Minibinder edits against a Bacillaceae adhesin

The target is an adhesin from Bacillaceae.

Target sequence: MYITDEAKQLLEKSGVVGIRLYTVPNSNDGPQIALAIDEPHEFDRVQTIKGIKVAFDPSVTGTEILTLDKEENENGVGLVLTGPGSYS

Starting binder: SKKELARARRYEMLKRIIKRMEKNLEKMRKDPKEKPENPPEADFDEKGRPFVYIAINIEDFEKILNYYKRELKKLQ

Structure prediction before any mutation:
Amino acid sequence: MYITDEAKQLLEKSGVVGIRLYTVPNSNDGPQIALAIDEPHEFDRVQTIKGIKVAFDPSVTGTEILTLDKEENENGVGLVLTGPGSYS
Amino acid sequence: SKKELARARRYEMLKRIIKRMEKNLEKMRKDPKEKPENPPEADFDEKGRPFVYIAINIEDFEKILNYYKRELKKLQ
């Protein structure tokens, strides 16, 4: 998993403890990856990426191609998880 | 139906998020050292990408809270 400089700066500025990736039900395509600002759970795999603590639930796979990025919209600023094929 | 179940699940999720954020906002108004607490519930953007808002101050937090309140109203 990659983290952009913009996402790193946002996380540092907010003072959050870290991020957690896990899976949630998806009505169309089976479980999908979800993103939360949270501390690691007991069986998570924890990795430090770009100085950011990232926790992966045991159910999470295929994260090597994902990027954590900063994105802003009319409601505010946040973190988005993107894949390499997201050109629209 | 699946659509009704999904709507009911989102309605309950938004209620939990709003309740938690309103409690945090009350604390922040009373104590300037109190920081925004981001809800742990997953969300997704219009493109279906995993997304989480981050507030660094009370003004950002209130904008995000108002967004969730508008979303809850759409489901009523």

All structures and binding outcomes here are computed predictions, and none has been measured.

The starting binder is the first parent, and a parent stays until a mutant outranks it. The first mutant combines G48R and Y67N. Binder G48 grazes target Q32, and binder Y67 rests on target N75. With both edits, predicted binding drops sharply. Neither new residue holds a contact, the binder shifts, and hydrogen bonds to target Y22 and N75 disappear. Either edit could be responsible.

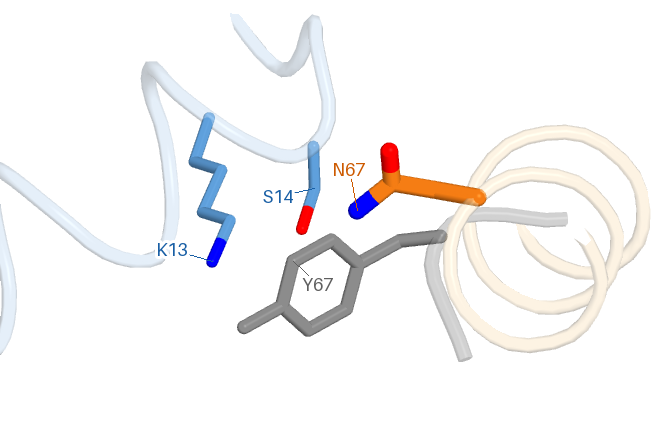
Y67N near target K13 and S14, with the old binder overlaid on the new pose (old side chain gray, new orange, target blue). The close-ups each come from a single predicted structure, whose polar contacts are dashed; the description keeps to bonds found in a majority of the models.

A42G removes a methyl group from a binder loop residue whose backbone hydrogen-bonds to target Y22. This mutant should bind far less tightly than the parent. The bond is lost and the binder docks differently, perhaps because glycine loosens the loop in this sequence.

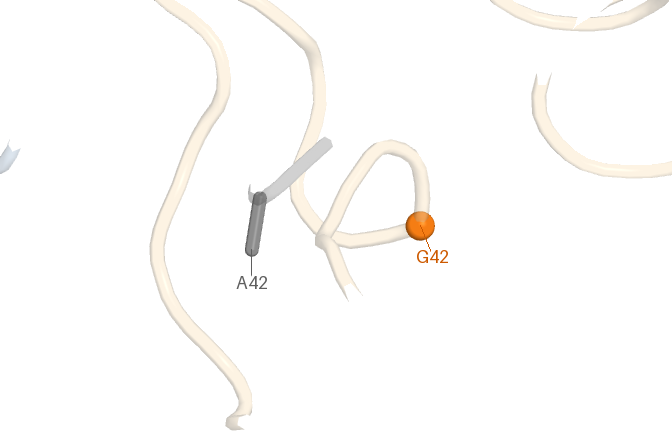
A42G, with the old binder overlaid on the new pose.

Y67D replaces the ring on the binder's second helix that lies against target N75. Engagement likely fades substantially. Aspartate scarcely reaches that residue, and contacts with target Y22 and A34 are lost elsewhere, suggesting that the long aromatic side chain helps seat the binder.

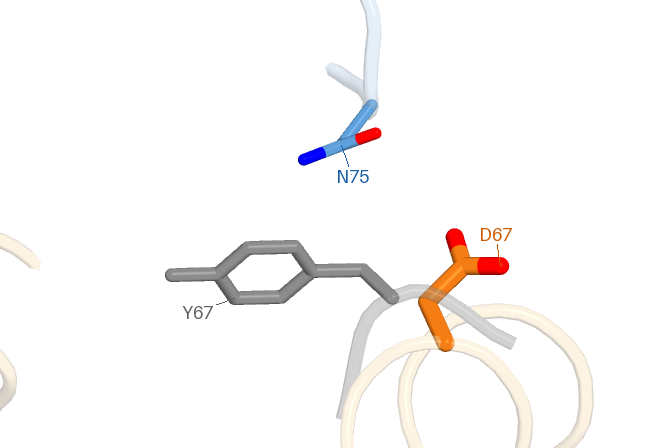
Y67D beside target N75.

I56L alters a binder loop residue touching target K13 and S14. Predicted binding is about level with the parent, and the edit is not kept. Leucine, similarly sized and hydrophobic, holds both contacts and also reaches target L10, without evident benefit.

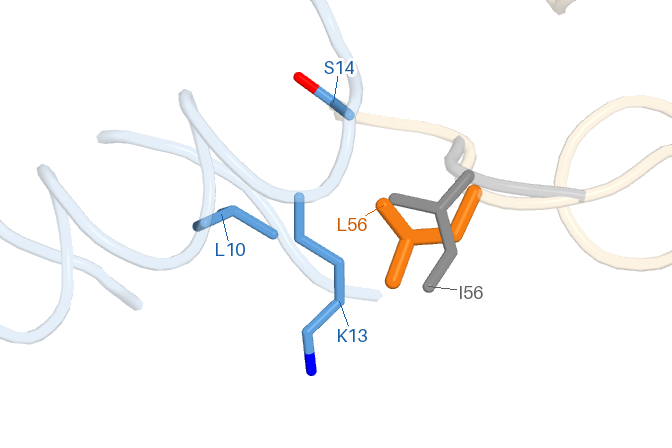
I56L with target L10, K13 and S14.

F51L, I56E, I64S and Y67S come together. In the parent, F51 covers target G78, L79 and V80, I56 meets target K13 and S14, and I64 and Y67 lie by target N75. Predicted affinity is reduced. Both serines hydrogen-bond to target N75, but binder L51 touches only target E71, which loses its salt bridge to binder R49. The new polar bonds may not repay the lost packing.

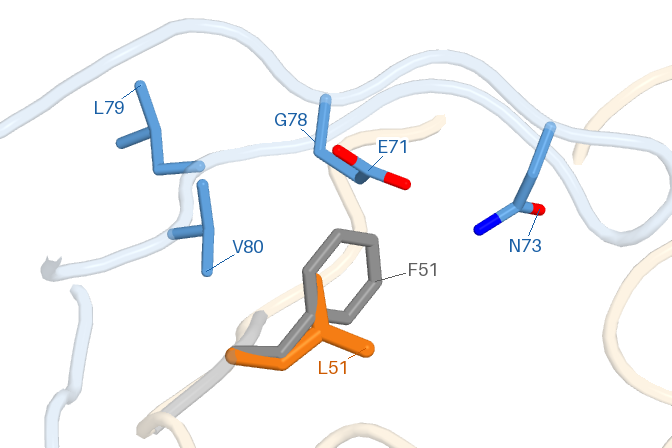
F51L with target E71, N73, G78, L79 and V80.

The next mutant carries N24Q, A42G, Y53F and I56L. Binder N24 has no stable contact, A42 bonds to target Y22, Y53 hydrogen-bonds to target N73 and N75, and I56 touches target K13 and S14. Per the model, the set probably boosts affinity, and it becomes the parent. Binder F53 lies on target N75 and G76 without the hydrogen bonds, L56 adds target L10, and Q24 stays uninvolved. Binder G42 keeps its bond this time, so glycine's effect seems to depend on context. No single edit can be credited.

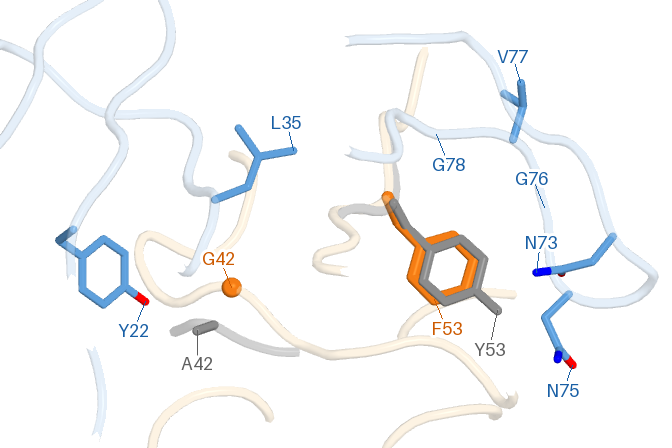
Y53F and A42G with target Y22, L35, N73, N75 and G76.

F44Y and V52A alter both binder strands. F44 sits on target V24, Q32 and A34, while V52 meets target L35 and I37 and pairs backbones with target L79. With these edits, binding is expected to go down. The binder adopts another pose, with both sites largely disengaged. Shrinking valine plausibly removes a hydrophobic anchor, though the added hydroxyl may also matter.

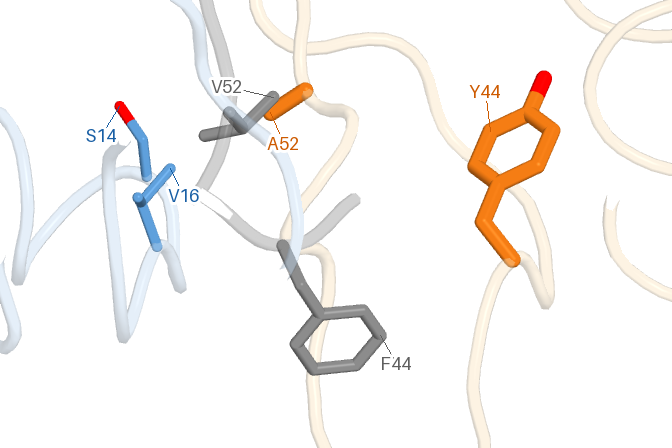
F44Y and V52A with target S14 and V16, the old binder overlaid on the new pose.

D43E, F44L, F51Y and L56V are combined. Binder D43 skims target L35, the phenylalanines cover the target's strands, and L56 touches target L10, K13 and S14. The mutant should bind much less tightly than the parent. It docks differently, and of the edited residues only V56 holds a contact, with target V77. Losing the F44 ring is one possible cause.

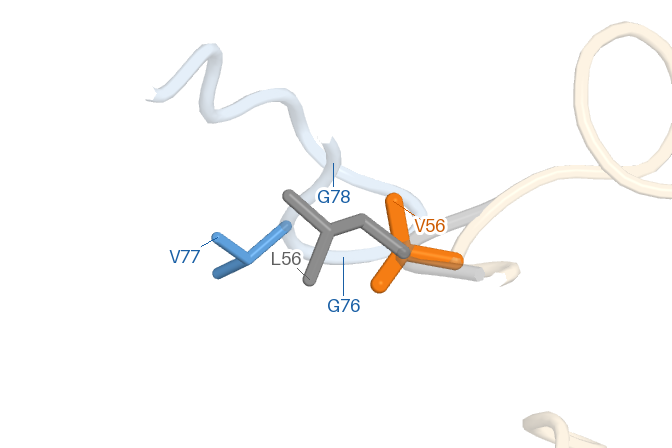
L56V with target G76, V77 and G78, the old binder overlaid on the new pose.

K47R and L56Y change a binder loop lysine with no lasting contact and the leucine against target L10, K13 and S14. Engagement is predicted to weaken. Tyrosine touches the same residues and arginine gains nothing, so the contacts do not explain the decline.

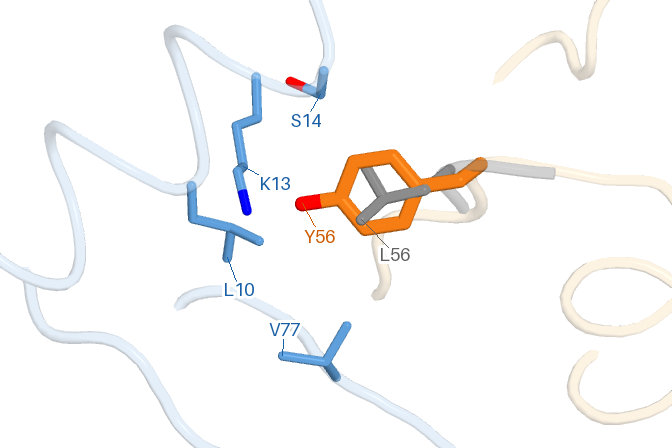
L56Y with target L10, K13, S14 and V77.

A6L enlarges a residue on the binder's first helix that has no stable target contact. The mutant is predicted to bind more tightly than the parent and replaces it. Leucine reaches target loop residues P25, N26 and S27, probably burying surface that alanine is too short to cover.

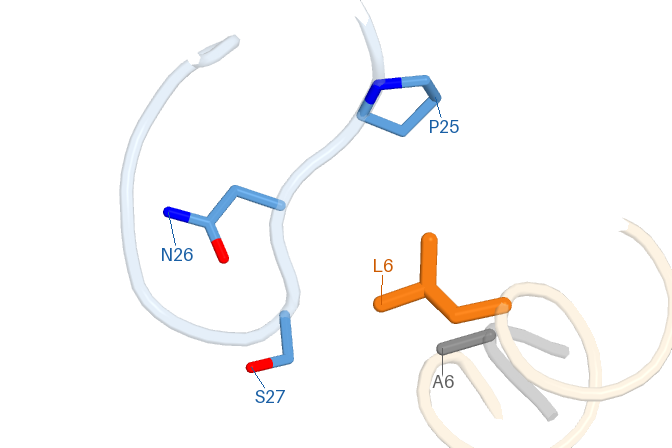
A6L with target P25, N26 and S27.

L56I restores the binder's original residue where leucine now meets target K13 and S14. Modelled affinity is compromised. Isoleucine only brushes them, perhaps because it branches closer to the backbone. The opposite swap is neutral in the starting binder, so this preference appears to depend on context.

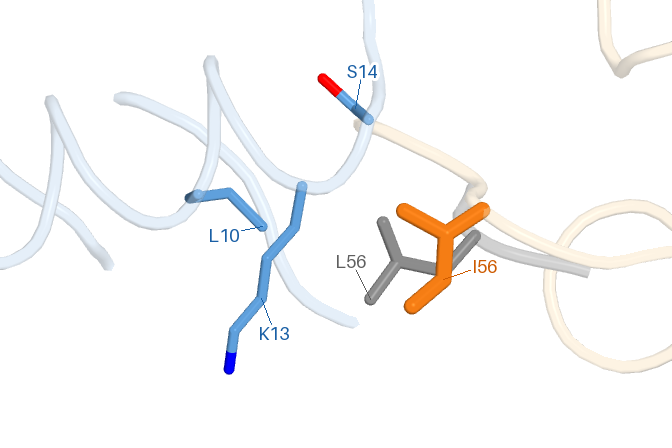
L56I with target L10, K13 and S14.

K2Q comes with G42V. Binder K2 bonds to the backbone of target N26 and touches target S27, while G42 bonds to target Y22. Per the model, the pair probably lowers affinity greatly. Valine trades the bond for packing on target V24 and A34, and binder Q2, L6 and R9 lose contacts with the target loop. Either the lost lysine or the added bulk could dislodge the first helix.

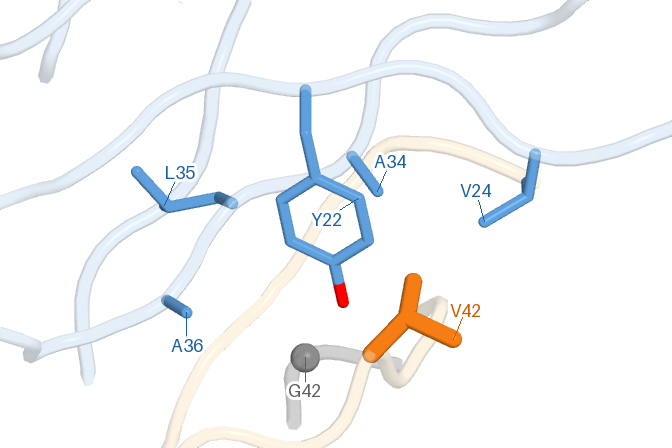
G42V with target Y22, V24 and A34.

G48Q adds a side chain where the binder's second strand grazes target Q32. With this edit, predicted binding falls steeply. A backbone hydrogen bond to that residue forms, but binder G42 loses target Y22 and binder N38 leaves target I37. Glycine may allow a backbone shape that larger residues disturb, which also fits the G48R mutant.

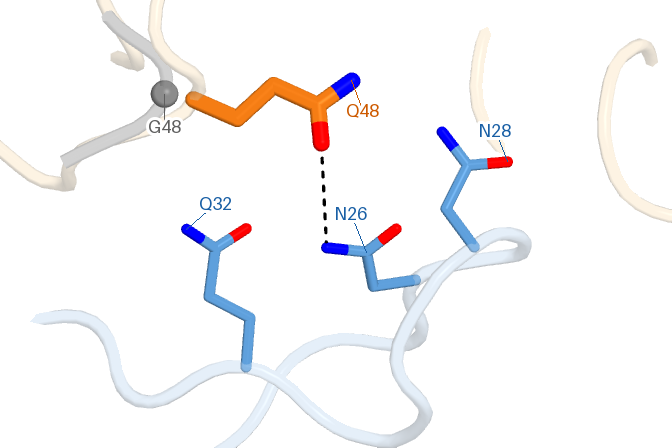
G48Q with target N26, N28 and Q32.

V52L lengthens the binder side chain lying on target L35, I37 and L79. This mutant should bind less tightly than the parent. Leucine keeps the backbone pairing, but its packing moves from target L79 to A36, and binder I54 loses target I37. The extra bulk seems to displace its neighbours.

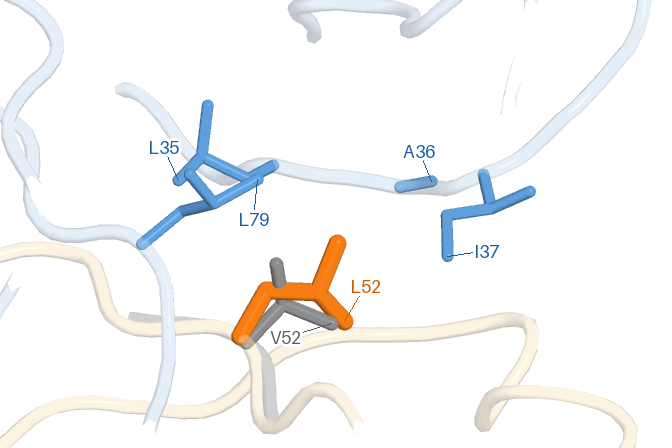
V52L with target L35, A36, I37 and L79.

F44Y is paired with K63R. Binder F44 covers target V24, Q32, I33 and A34, and K63 bonds to the backbone of target E74 while touching target N75. Modelled engagement fades. Tyrosine bonds to the backbone of target I33 but leaves target V24, and arginine loses lysine's hydrogen bond. Either loss could account for the result.

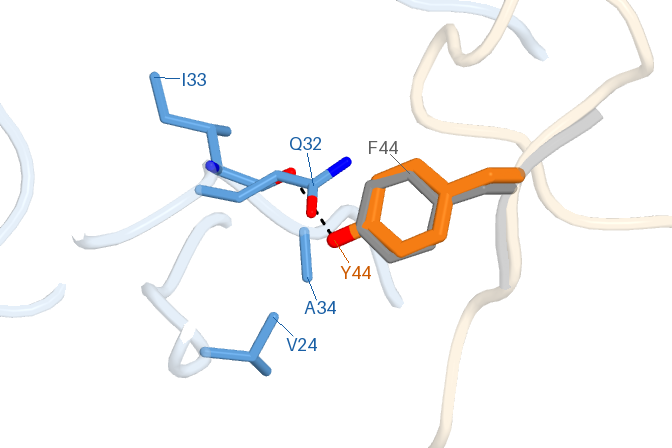
F44Y with target V24, Q32, I33 and A34.

R9N, D43E, F44Y and F51Y follow. In the parent, R9 touches target P25, D43 skims target L35, F44 covers the patch around target V24, and F51 lies on target E71 and G78 to V80. Binding is predicted to be looser than the parent's. Both tyrosines hydrogen-bond to the target backbone, yet contacts with target Y22, V24 and P25 are lost. Again, added bonds seem not to offset lost contacts.

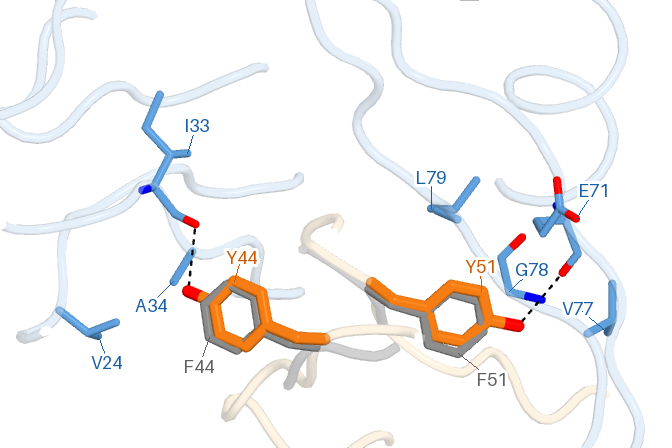
F51Y and F44Y with target V24, I33, A34, E71 and G78.

K19P and D31N change residues in the binder's first helix and a loop, neither in stable contact with the target. Predicted affinity improves, and this mutant becomes the parent. Both sites stay off the interface, but binder K2 gains a salt bridge to target D29 and binder L5 meets target N26 and S27, while binder L6 loses target P25 and S27. Proline may bend the helix and reposition its start, though neither edit is tested alone.

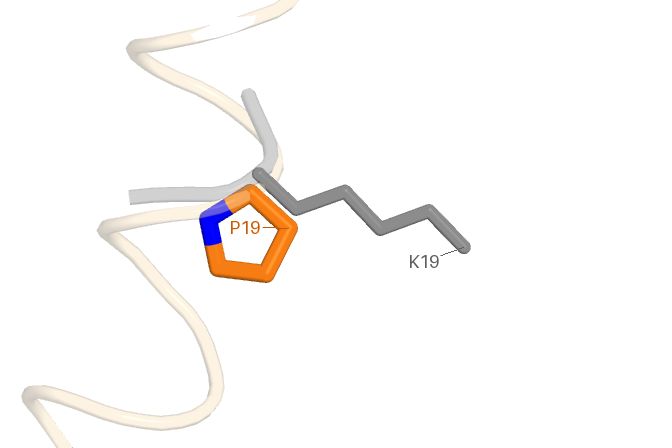
K19P, with no target residue close enough to draw.

K2H, P50F, F51K and I54L are applied together. Binder K2 pairs with target D29, P50 touches target A34 and L81, F51 covers target E71 and G78 to V80, and I54 meets target L10, I37 and L79. Per the model, affinity probably drops a long way. Binder K51 gains a salt bridge to target E71 but sheds most of the ring's packing, and H2 loses the bridge to target D29. Binder F50 and L54 keep the old contacts, so those losses are plausible, though unproven, causes.

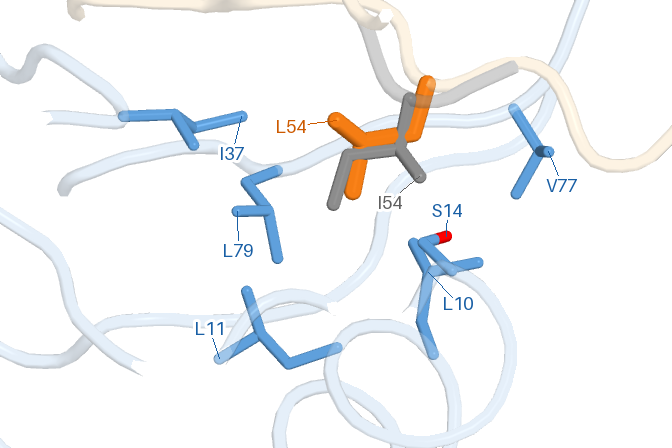
I54L with target L10, I37, V77 and L79.

I54W places a large ring where the binder's isoleucine sits among target L10, I37 and L79 and pairs backbones with target V77. With this edit, binding is expected to go down sharply. Tryptophan adds target L11, S14 and V16, but binder V52 loses its packing on target L79, F44 leaves target V24, and K2 leaves target S27. It probably overfills the site and pushes other anchors away.

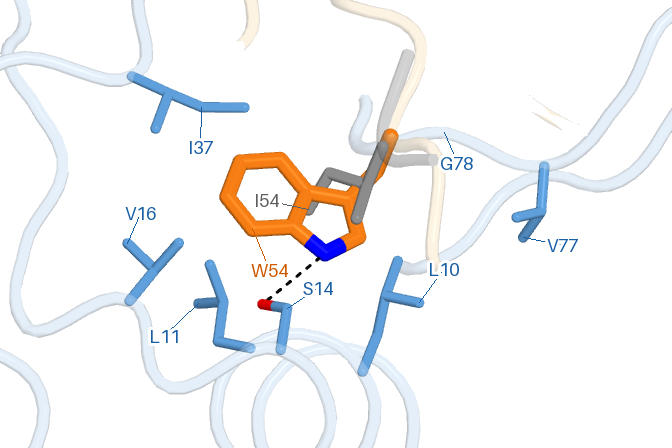
I54W with target L10, L11, S14, V16 and I37.

The best design carries A6L, K19P, N24Q, D31N, A42G, Y53F and I56L. It is predicted to bind far better than the starting binder, with a confidently modelled interface.

Final binder: SKKELLRARRYEMLKRIIPRMEKQLEKMRKNPKEKPENPPEGDFDEKGRPFVFIALNIEDFEKILNYYKRELKKLQ

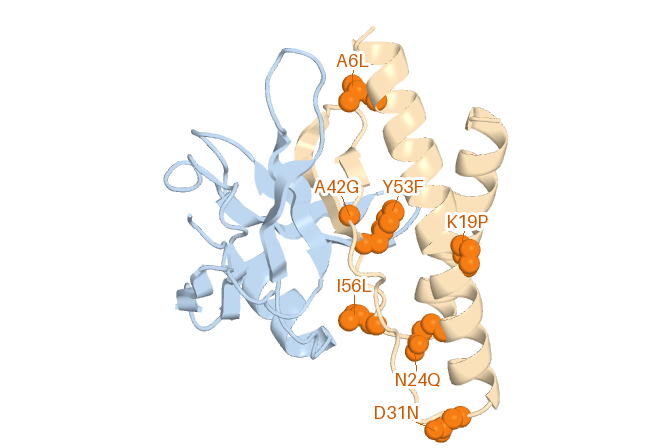
The final complex, with the target pale blue, the binder pale orange and side chains that differ from the start as orange spheres.

The predictions favor a binder whose P50, V52 and I54 pair backbones with target L81, L79 and V77. Binder positions 52 and 54 suit valine and isoleucine, which fit the hydrophobic surface around target I37 and L79, where the larger V52L and I54W fare worse. Phenylalanine appears preferable at binder 44 and 51, although that evidence comes from combined edits.

Around this core, the predictions favor binder G48, leucine at 56 against the target helix, Y67 against target N75, and a small residue at 42 that keeps its backbone bond to target Y22. In the best design, binder K2 and R49 pair with acidic target D29 and E71, and the first helix reaches the target loop at P25 to S27. The changes to avoid are crowding the core, replacing binder G48, shortening binder Y67, and giving up established packing for an extra polar bond.